# Side-chain swaps in a minibinder against a DUF6984 protein

A tryptophan on a strand of the target, a DUF6984 domain-containing protein from Burkholderiales, was the most distinctive residue of the binding site. The second and third helices of a 67-residue minibinder both lay against it. All structures and binding effects described here were model predictions, and experiments might show something different.

Target sequence: MRVRSLKDNERALLTALIAGRPRAEELLGSLANVRVEEMNDGGMGGLRFCTSDARPRRLGVQLVEKEFIDSDGVPIMVAVNLDEYGELYELDIWKVDFSSLKRFPSA

Starting binder sequence: RKKKREKFKKLSKEEQIELRLKAARKYMSEIREINLKLEDESGGGYDPKEQSKAKKKFIEEKVLDFL

The two are predicted to dock like this:
């Protein structure tokens, strides 16, 4: 997997999902320089957030979950999950039929 | 279970998607537990393919609960 910066549509989605949530200002601020890896999950668009020091970390609490609809009419489940330290861990995206994402979700 | 799987396959695609969404909503906590369990078994490793496969298998079983 390749480490990269957020794309514009990914930044927009994350901004909308995080807004108004606990510690939103800190988390939104972290988006400015965040690096991500694309999940190899069958083209569903999930992201793993990287830390600069590569320390071990585990899935923690779920910050937010929202439903979207893909362009093919299939529901998409989207979640922003934090690690055990409260920092961004993953953007979890899956369609209920587990097919490839046709259009990245937009808020 | 075999009869319920046959019944599910006879539903329209739209009806199948509706049941999958119902399962996703109803069993959200259990789906999250799958991810946590897989991470614990791997010693904290990350495998999005295995998580996706486990989630898919779970949803396909749970849709039968609505039939």
């Amino acid at each position: 997997m390749r480490v990269r910066s957020l794309k514009d549509n990914e930044r927009a989605l994350l901004t909308a999902l995080i807004a108004g949530r606990p510690r939103a200002e800190e988390l939104l601020g972290s988006l400015a320089n965040v690096r991500v890896e694309e999940m190899n999950d069958g083209g569903m668009g999930g992201l793993r957030f990287c830390t600069s020091d590569a320390r071990p970390r585990r899935l923690g609490v779920q910050l937010v979950e929202k439903e979207f609809i893909d362009s093919d009419g299939v529901p998409i489940m989207v979640a922003v999950n934090l690690d055990e330290y409260g920092e961004l861990y993953e953007l979890d995206i899956w369609k209920v039929d587990f097919s490839s994402l046709k259009r990245f979700p937009s808020a | 279970r075999k009869k319920k799987r046959e019944k599910f396959k006879k539903l329209s695609k739209e009806e199948q998607i509706e049941l999958r969404l119902k399962a996703a909503r109803k069993y959200m906590s259990e789906i999250r537990e799958i991810n946590l369990k897989l991470e614990d078994e791997s010693g904290g490793g990350y495998d999005p393919k295995e998580q996706s496969k486990a989630k898919k298998k779970f949803i396909e079983e749970k849709v039968l609960d609505f039939l």

In the starting complex, binder residues Ala24, Ile31, Lys55 and Ile59 gathered around that tryptophan, Trp94. Helix 2 ran from a largely nonpolar target patch at Val74, Pro75 and Val96 to the target loop bearing Arg58 and Leu59, while helix 3 reached target Met39, Asn40 and Phe98. Each mutant was made from the running best, initially the starting design, and compared with it.

## Helices 2 and 3 along the target surface

The I17G/D40A mutant was predicted to bind far more weakly than the starting design and was discarded. Binder Ile17 had rested against target Val74, Pro75, Val96 and Asp97, whereas glycine only grazed Pro75 and Val96. Farther along the helix, alanine could not keep the salt bridge from binder Asp40 to target Arg58. Either loss could have been costly, and this mutant did not separate them.

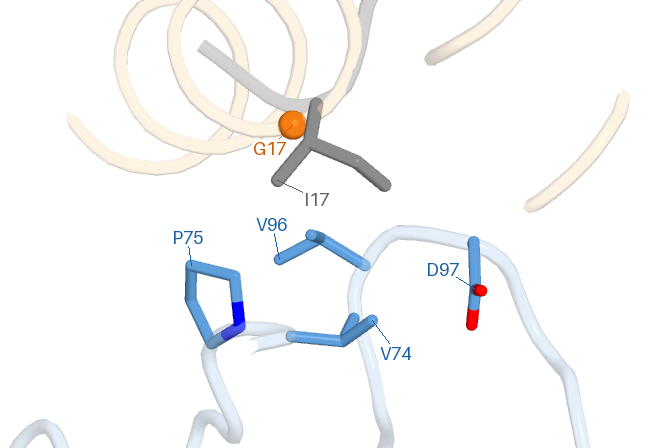
The I17G swap beside target Val74, Pro75, Val96 and Asp97, with the old side chain in gray, the new one in orange and target residues in blue. Dashes in these pictures mark polar contacts in a single prediction; the description keeps to bonds found in a majority of the models.

With S52Q, predicted binding improved, and the mutant became the running best. The short serine on helix 3 had scarcely reached the target, but glutamine lay against target Asp41 and Met44 and hydrogen-bonded to the backbone of Ile93. Elsewhere, binder Asn35 gained a hydrogen bond to target Asp92, and binder Glu39 settled against target Arg58 and Leu59. The larger side chain probably filled space that serine had left open.

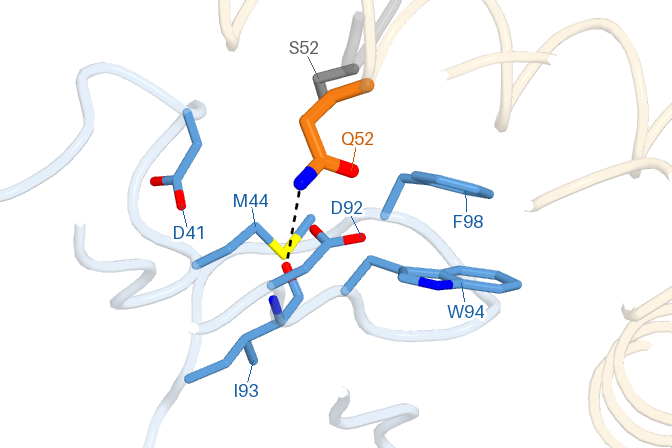
The S52Q swap with target Asp41, Met44, Ile93 and Phe98.

The modelled interface deteriorated sharply with A24L/R32K, and neither swap was kept. Leucine met target Met77 and Trp94, as alanine had. Lysine hydrogen-bonded to target Gln62 but gave up arginine's contact with Val61 and its bond to the Gly60 backbone. Binder Met28 gained contact with Met77 and Trp94, while binder Ile17 lost target Val74, Val96 and Asp97. The bulkier leucine may have wedged that end of the helix away, although the lysine could also have contributed.

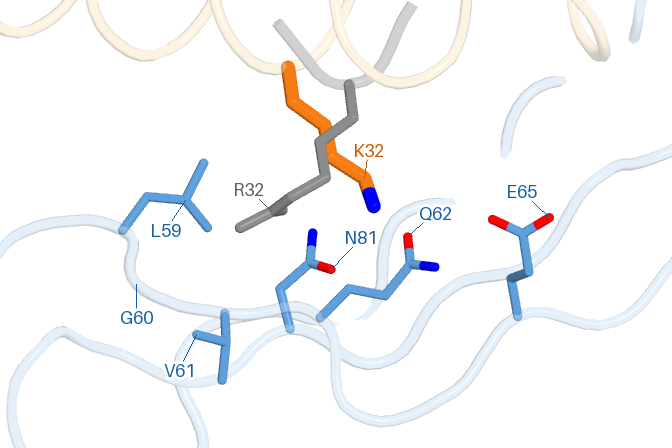
The R32K swap with target Gly60, Val61 and Gln62.

K49Y/Q52V left predicted binding about the same and was not carried forward. Binder residue 49 no longer leaned on target Asn40 but kept its backbone hydrogen bond to it, an interaction that needs no particular side chain. Binder Val52 still touched target Asp41 and Met44, without the bond to Ile93. This suggested that filling the space mattered more at position 52 than the hydrogen bond, unless the tyrosine masked a loss.

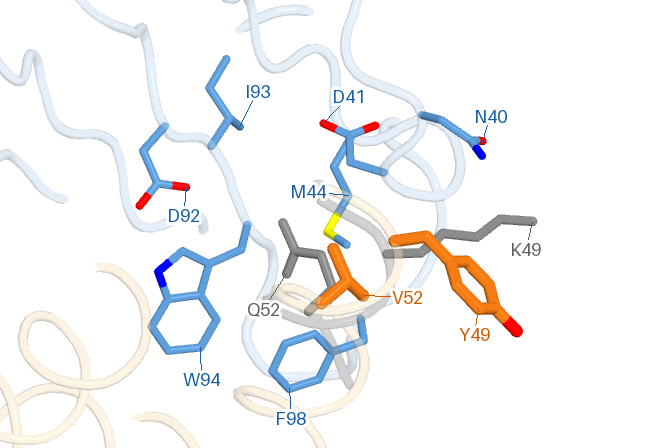
The Q52V and K49Y swaps with target Asn40, Asp41, Met44 and Ile93.

## The surface around target Trp94 and Asp92

I31F was predicted to be deleterious and was dropped. Phenylalanine touched target Trp94, as isoleucine had, but the binder shifted on the target. Binder Arg20, Leu21 and Ala24 picked up new contacts, while Ile17 came away from target Val74, Pro75 and Val96. The rigid ring was probably too large to fit beside the tryptophan without displacing the helix.

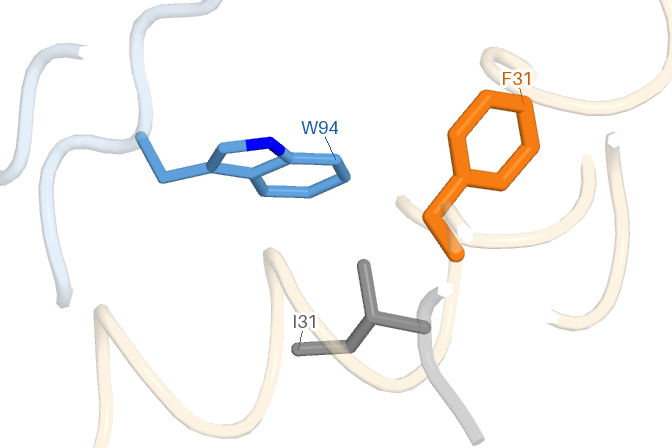
The I31F swap beside target Trp94, with the old binder superimposed on the new pose.

At the same position, I31L was predicted to be neutral, and isoleucine stayed. Leucine preserved the contact with target Trp94, consistent with a space suited to a medium aliphatic side chain. The hydrogen bond from binder Asn35 to target Asp92 disappeared at no evident cost.

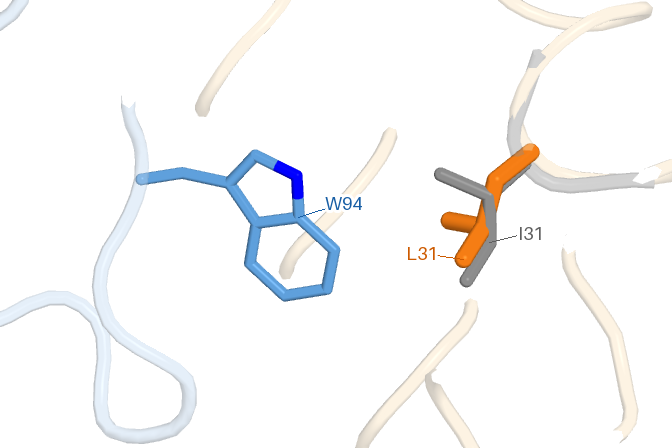
The I31L swap beside target Trp94.

The N35S mutant was predicted to bind more tightly and became the running best, with S52Q retained. Serine lacked asparagine's hydrogen bond to target Asp92 and only brushed target Leu59. Binder Arg32 and Glu39 also lost packing against target Gln62 and Tyr89, respectively, so the contacts did not explain the gain. One possibility was that asparagine's bond had not repaid the cost of stripping water from its amide.

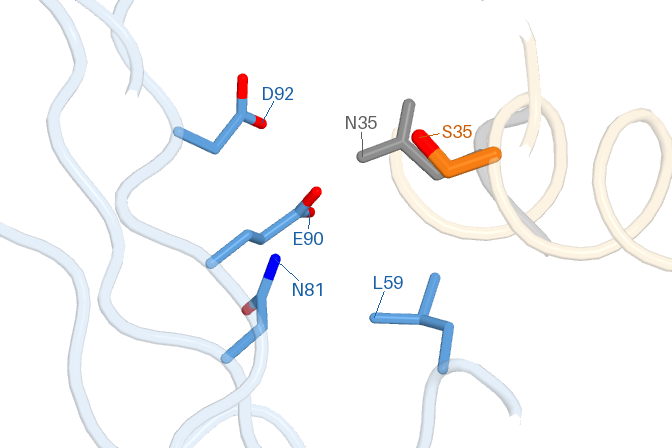
The N35S swap with target Leu59, Asn81, Glu90 and Asp92.

Predicted binding was essentially unchanged by L36M/Q52M, which was not adopted. Binder Met36 took over leucine's contact with target Leu59. Binder Met52 lost the hydrogen bond to target Ile93 but spread across Asp41, Met44, Trp94 and Phe98. As with valine, nonpolar packing appeared able to stand in for glutamine's polar interaction, though again a second swap was present.

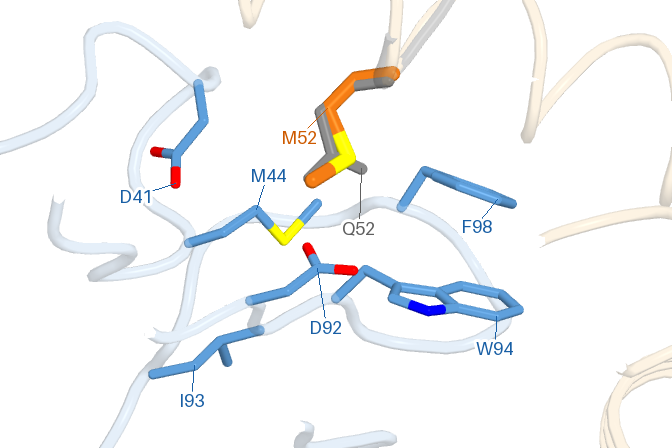
The Q52M swap with target Asp41, Met44, Ile93, Trp94 and Phe98.

## The nonpolar stretch from target Pro75 to Phe98

I17F greatly reduced predicted binding and was rejected. The ring still touched target Val74, Pro75 and Asp97 but missed Val96, and binder Glu39 lost its contact with target Arg58. Hydrophobicity alone seemed insufficient here, with the patch apparently matching branched isoleucine better than a flat ring.

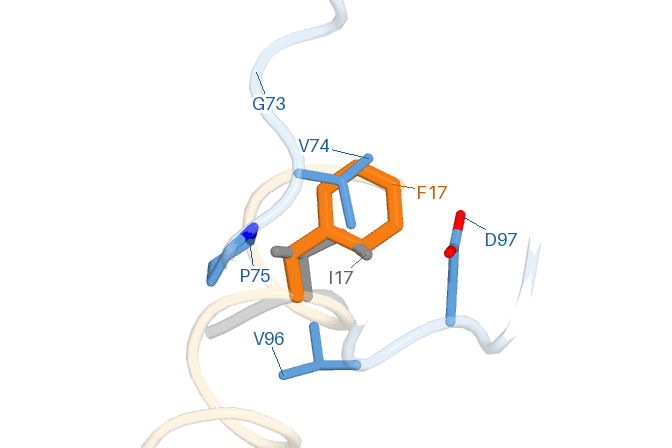
The I17F swap with target Val74, Pro75, Val96 and Asp97.

The I59L mutant was predicted to bind worse, so the running best stood. Leucine kept isoleucine's contacts with target Trp94 and Phe98 and added Val96, which left the decline without an obvious cause. The two isomers branch at different carbons, and leucine may have fitted the aromatic pair less comfortably despite its wider reach.

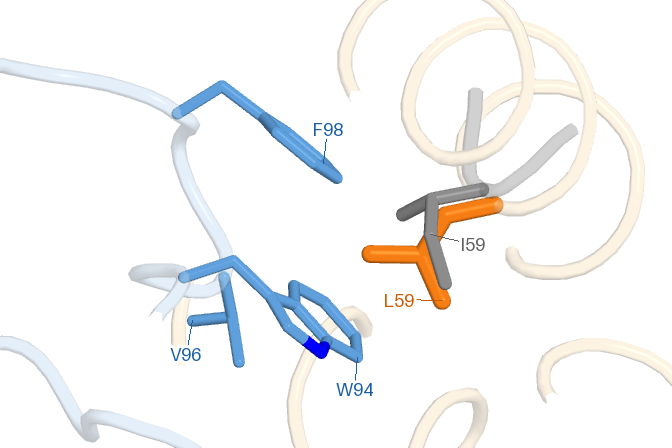
The I59L swap with target Trp94, Val96 and Phe98.

With A24G, the modelled interface deteriorated severely, and alanine was retained. Its methyl group had sat against target Met77 and Trp94, whereas glycine made only glancing contact with the tryptophan. New contacts from binder Arg32, Tyr46 and Pro48 did not compensate. Glycine probably left a cavity, and its flexibility may also have destabilized helix 2.

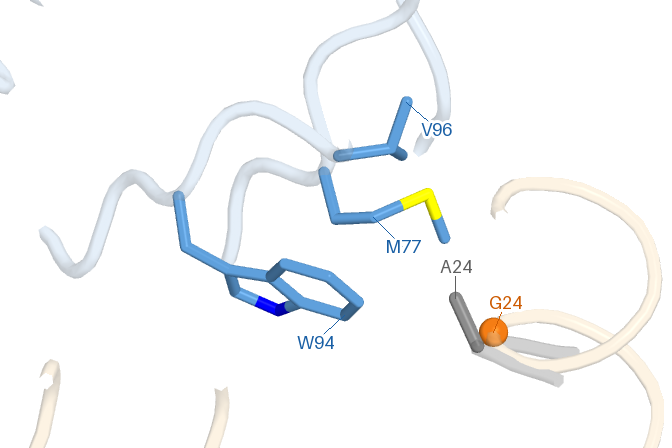
The A24G swap with target Met77, Trp94 and Val96.

A24S was predicted to be strongly deleterious and was set aside. Serine reached target Trp94 but lost Met77; elsewhere, binder Tyr46 gained target Met39, and binder Glu39 lost target Arg58. A hydroxyl is costly to bury without a hydrogen-bonding partner. Together with the glycine mutant, this pointed to a snug, nonpolar site suited to a methyl group.

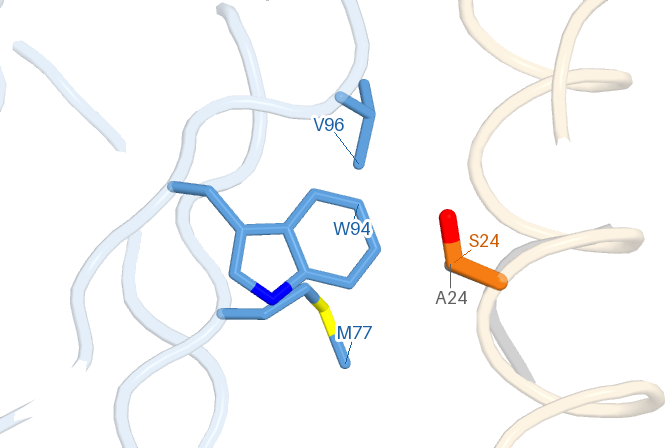
The A24S swap with target Met77, Trp94 and Val96.

## The binder loop and the ends of helix 2

Y46Q made no appreciable difference to predicted binding and was not kept. In the running best, this loop tyrosine hydrogen-bonded to target Glu90, while glutamine only skimmed Arg48, Tyr89 and Glu90. The ring and its bond therefore seemed dispensable, perhaps because water could satisfy the glutamate equally well.

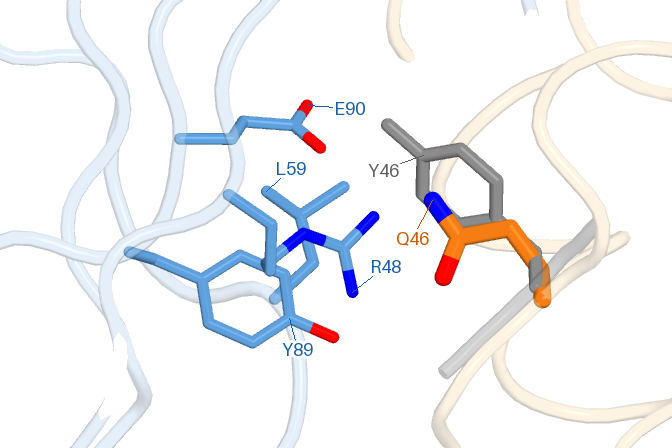
The Y46Q swap with target Arg48, Tyr89 and Glu90.

The I17R mutant was predicted to bind far worse, and isoleucine remained. Arginine hydrogen-bonded to the backbone of target Asp72 and still touched Val74, but abandoned Pro75, Val96 and Asp97. A polar bond at the tip of a long, charged side chain was apparently poor compensation for uncovering the patch.

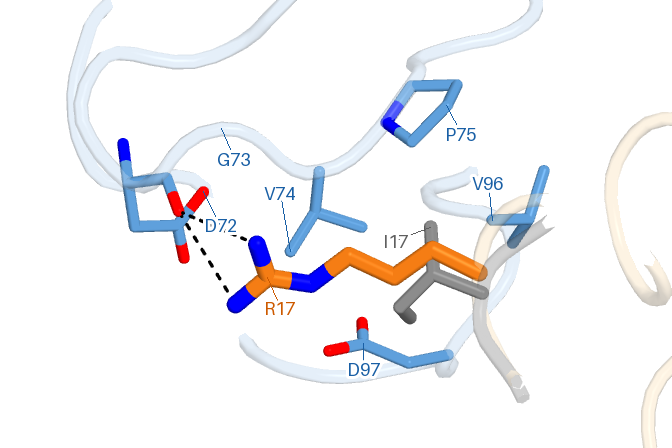
The I17R swap with target Asp72, Val74, Pro75, Val96 and Asp97.

Predicted binding fell steeply with L21I/D40I, and the pair was discarded. Binder Ile21 kept leucine's contact with target Pro75 and added Glu67, whereas binder Ile40 lost the salt bridge to target Arg58 and found no lasting partner. Both mutants lacking Asp40 had thus fared very poorly, which suggested a role for the bridge. Neither isolated it, however, and here a β-branched residue at position 21 could also have strained the helix.

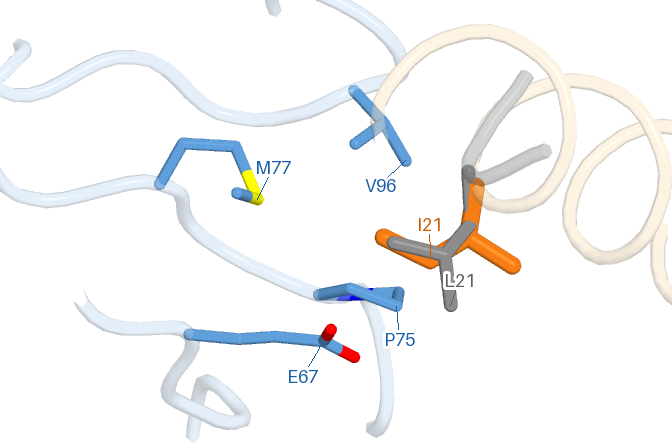
The L21I swap with target Glu67, Pro75, Met77 and Val96.

## Charged positions around the interface

The modelled interface improved with E6K/E39D, and both swaps joined the running best. Binder Asp39 kept glutamate's hydrogen bonds to target Tyr89 and the Leu59 backbone, and still lay against Leu59, though no longer Arg58. The backbone of binder Tyr46 gained a bond to target Arg48. A shorter acid may have made the same bonds with less flexibility to lose. Position 6, on helix 1, had no persistent target contact before or after, but an effect through charge or helix stability could not be excluded.

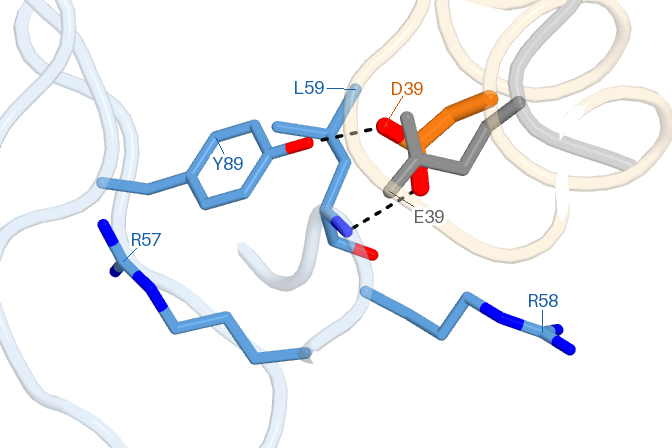
The E39D swap with target Arg57, Arg58, Leu59 and Tyr89.

G45D/K55I was predicted to be neutral, leaving the running best in place. Binder Asp45 kept the backbone bond to target Tyr89 and formed salt bridges with Arg48 and Arg57. Binder Ile55 stayed against target Trp94 and Phe98 but could not reproduce lysine's salt bridge to Asp92. The gain and loss may have cancelled, or both may have been small.

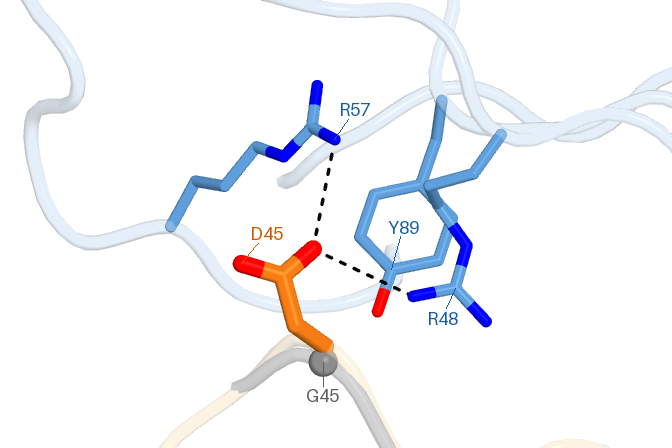
The G45D swap with target Arg48, Arg57 and Tyr89.

The R20K/K56E mutant was predicted to bind about as well as the running best and was not adopted. Binder Lys20 touched target Val96 but lacked arginine's bond to its backbone and contact with Asp97. Binder Gln51 also lost a hydrogen bond to target Asp92. Despite the reversed charge, binder Glu56 still met target Phe98, suggesting that this contact relied on the side chain's methylene groups.

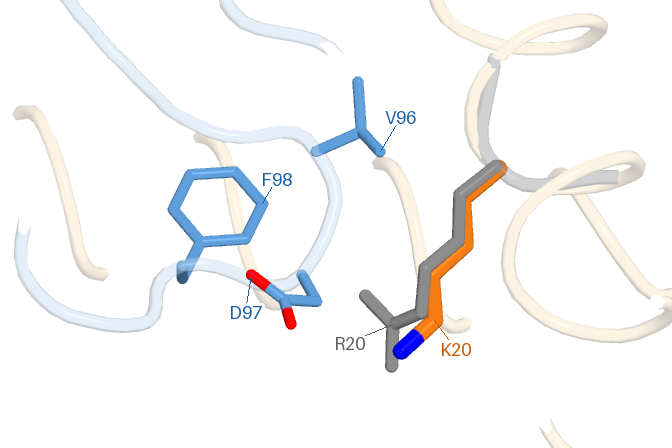
The R20K swap with target Val96, Asp97 and Phe98.

## The interface as a whole

The best design overall carried E6K/N35S/E39D/S52Q and was predicted to bind far more tightly than the starting design, with a confidently modelled interface.

Final binder sequence: RKKKRKKFKKLSKEEQIELRLKAARKYMSEIREISLKLDDESGGGYDPKEQQKAKKKFIEEKVLDFL

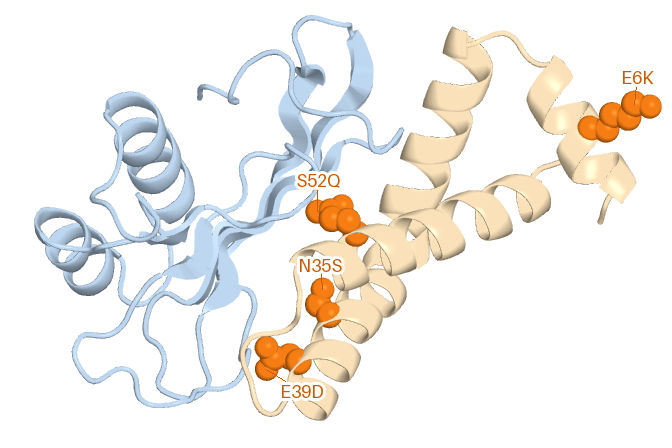
The whole final complex, with the target in pale blue, the binder in pale orange and side chains that differ from the start as orange spheres.

Above all, the predictions favored closely fitting aliphatic side chains over the target's nonpolar surface. The clearest cases in the binder were isoleucine at 17, against target Val74, Pro75 and Val96, and alanine at 24, against target Met77 and Trp94. Around that tryptophan, binder position 31 accepted isoleucine or leucine, while 59 preferred isoleucine to leucine.

Toward the more polar end, the predictions favored serine over asparagine at binder position 35 and, at 52, a side chain such as glutamine that reached target Asp41. The best design also had aspartate at 39, bonded to target Leu59 and Tyr89, and at 40, paired with target Arg58, although neither position was changed alone. Binder positions 20, 36, 45, 46, 49, 55 and 56 tolerated the swaps tried, mostly in pairs.

The predictions argued against glycine, phenylalanine or arginine at 17, glycine or serine at 24, and phenylalanine at 31, and less certainly against enlarging Ala24 or removing Asp40. New hydrogen bonds did not rescue predicted binding in the mutants that disturbed the fit at binder position 17.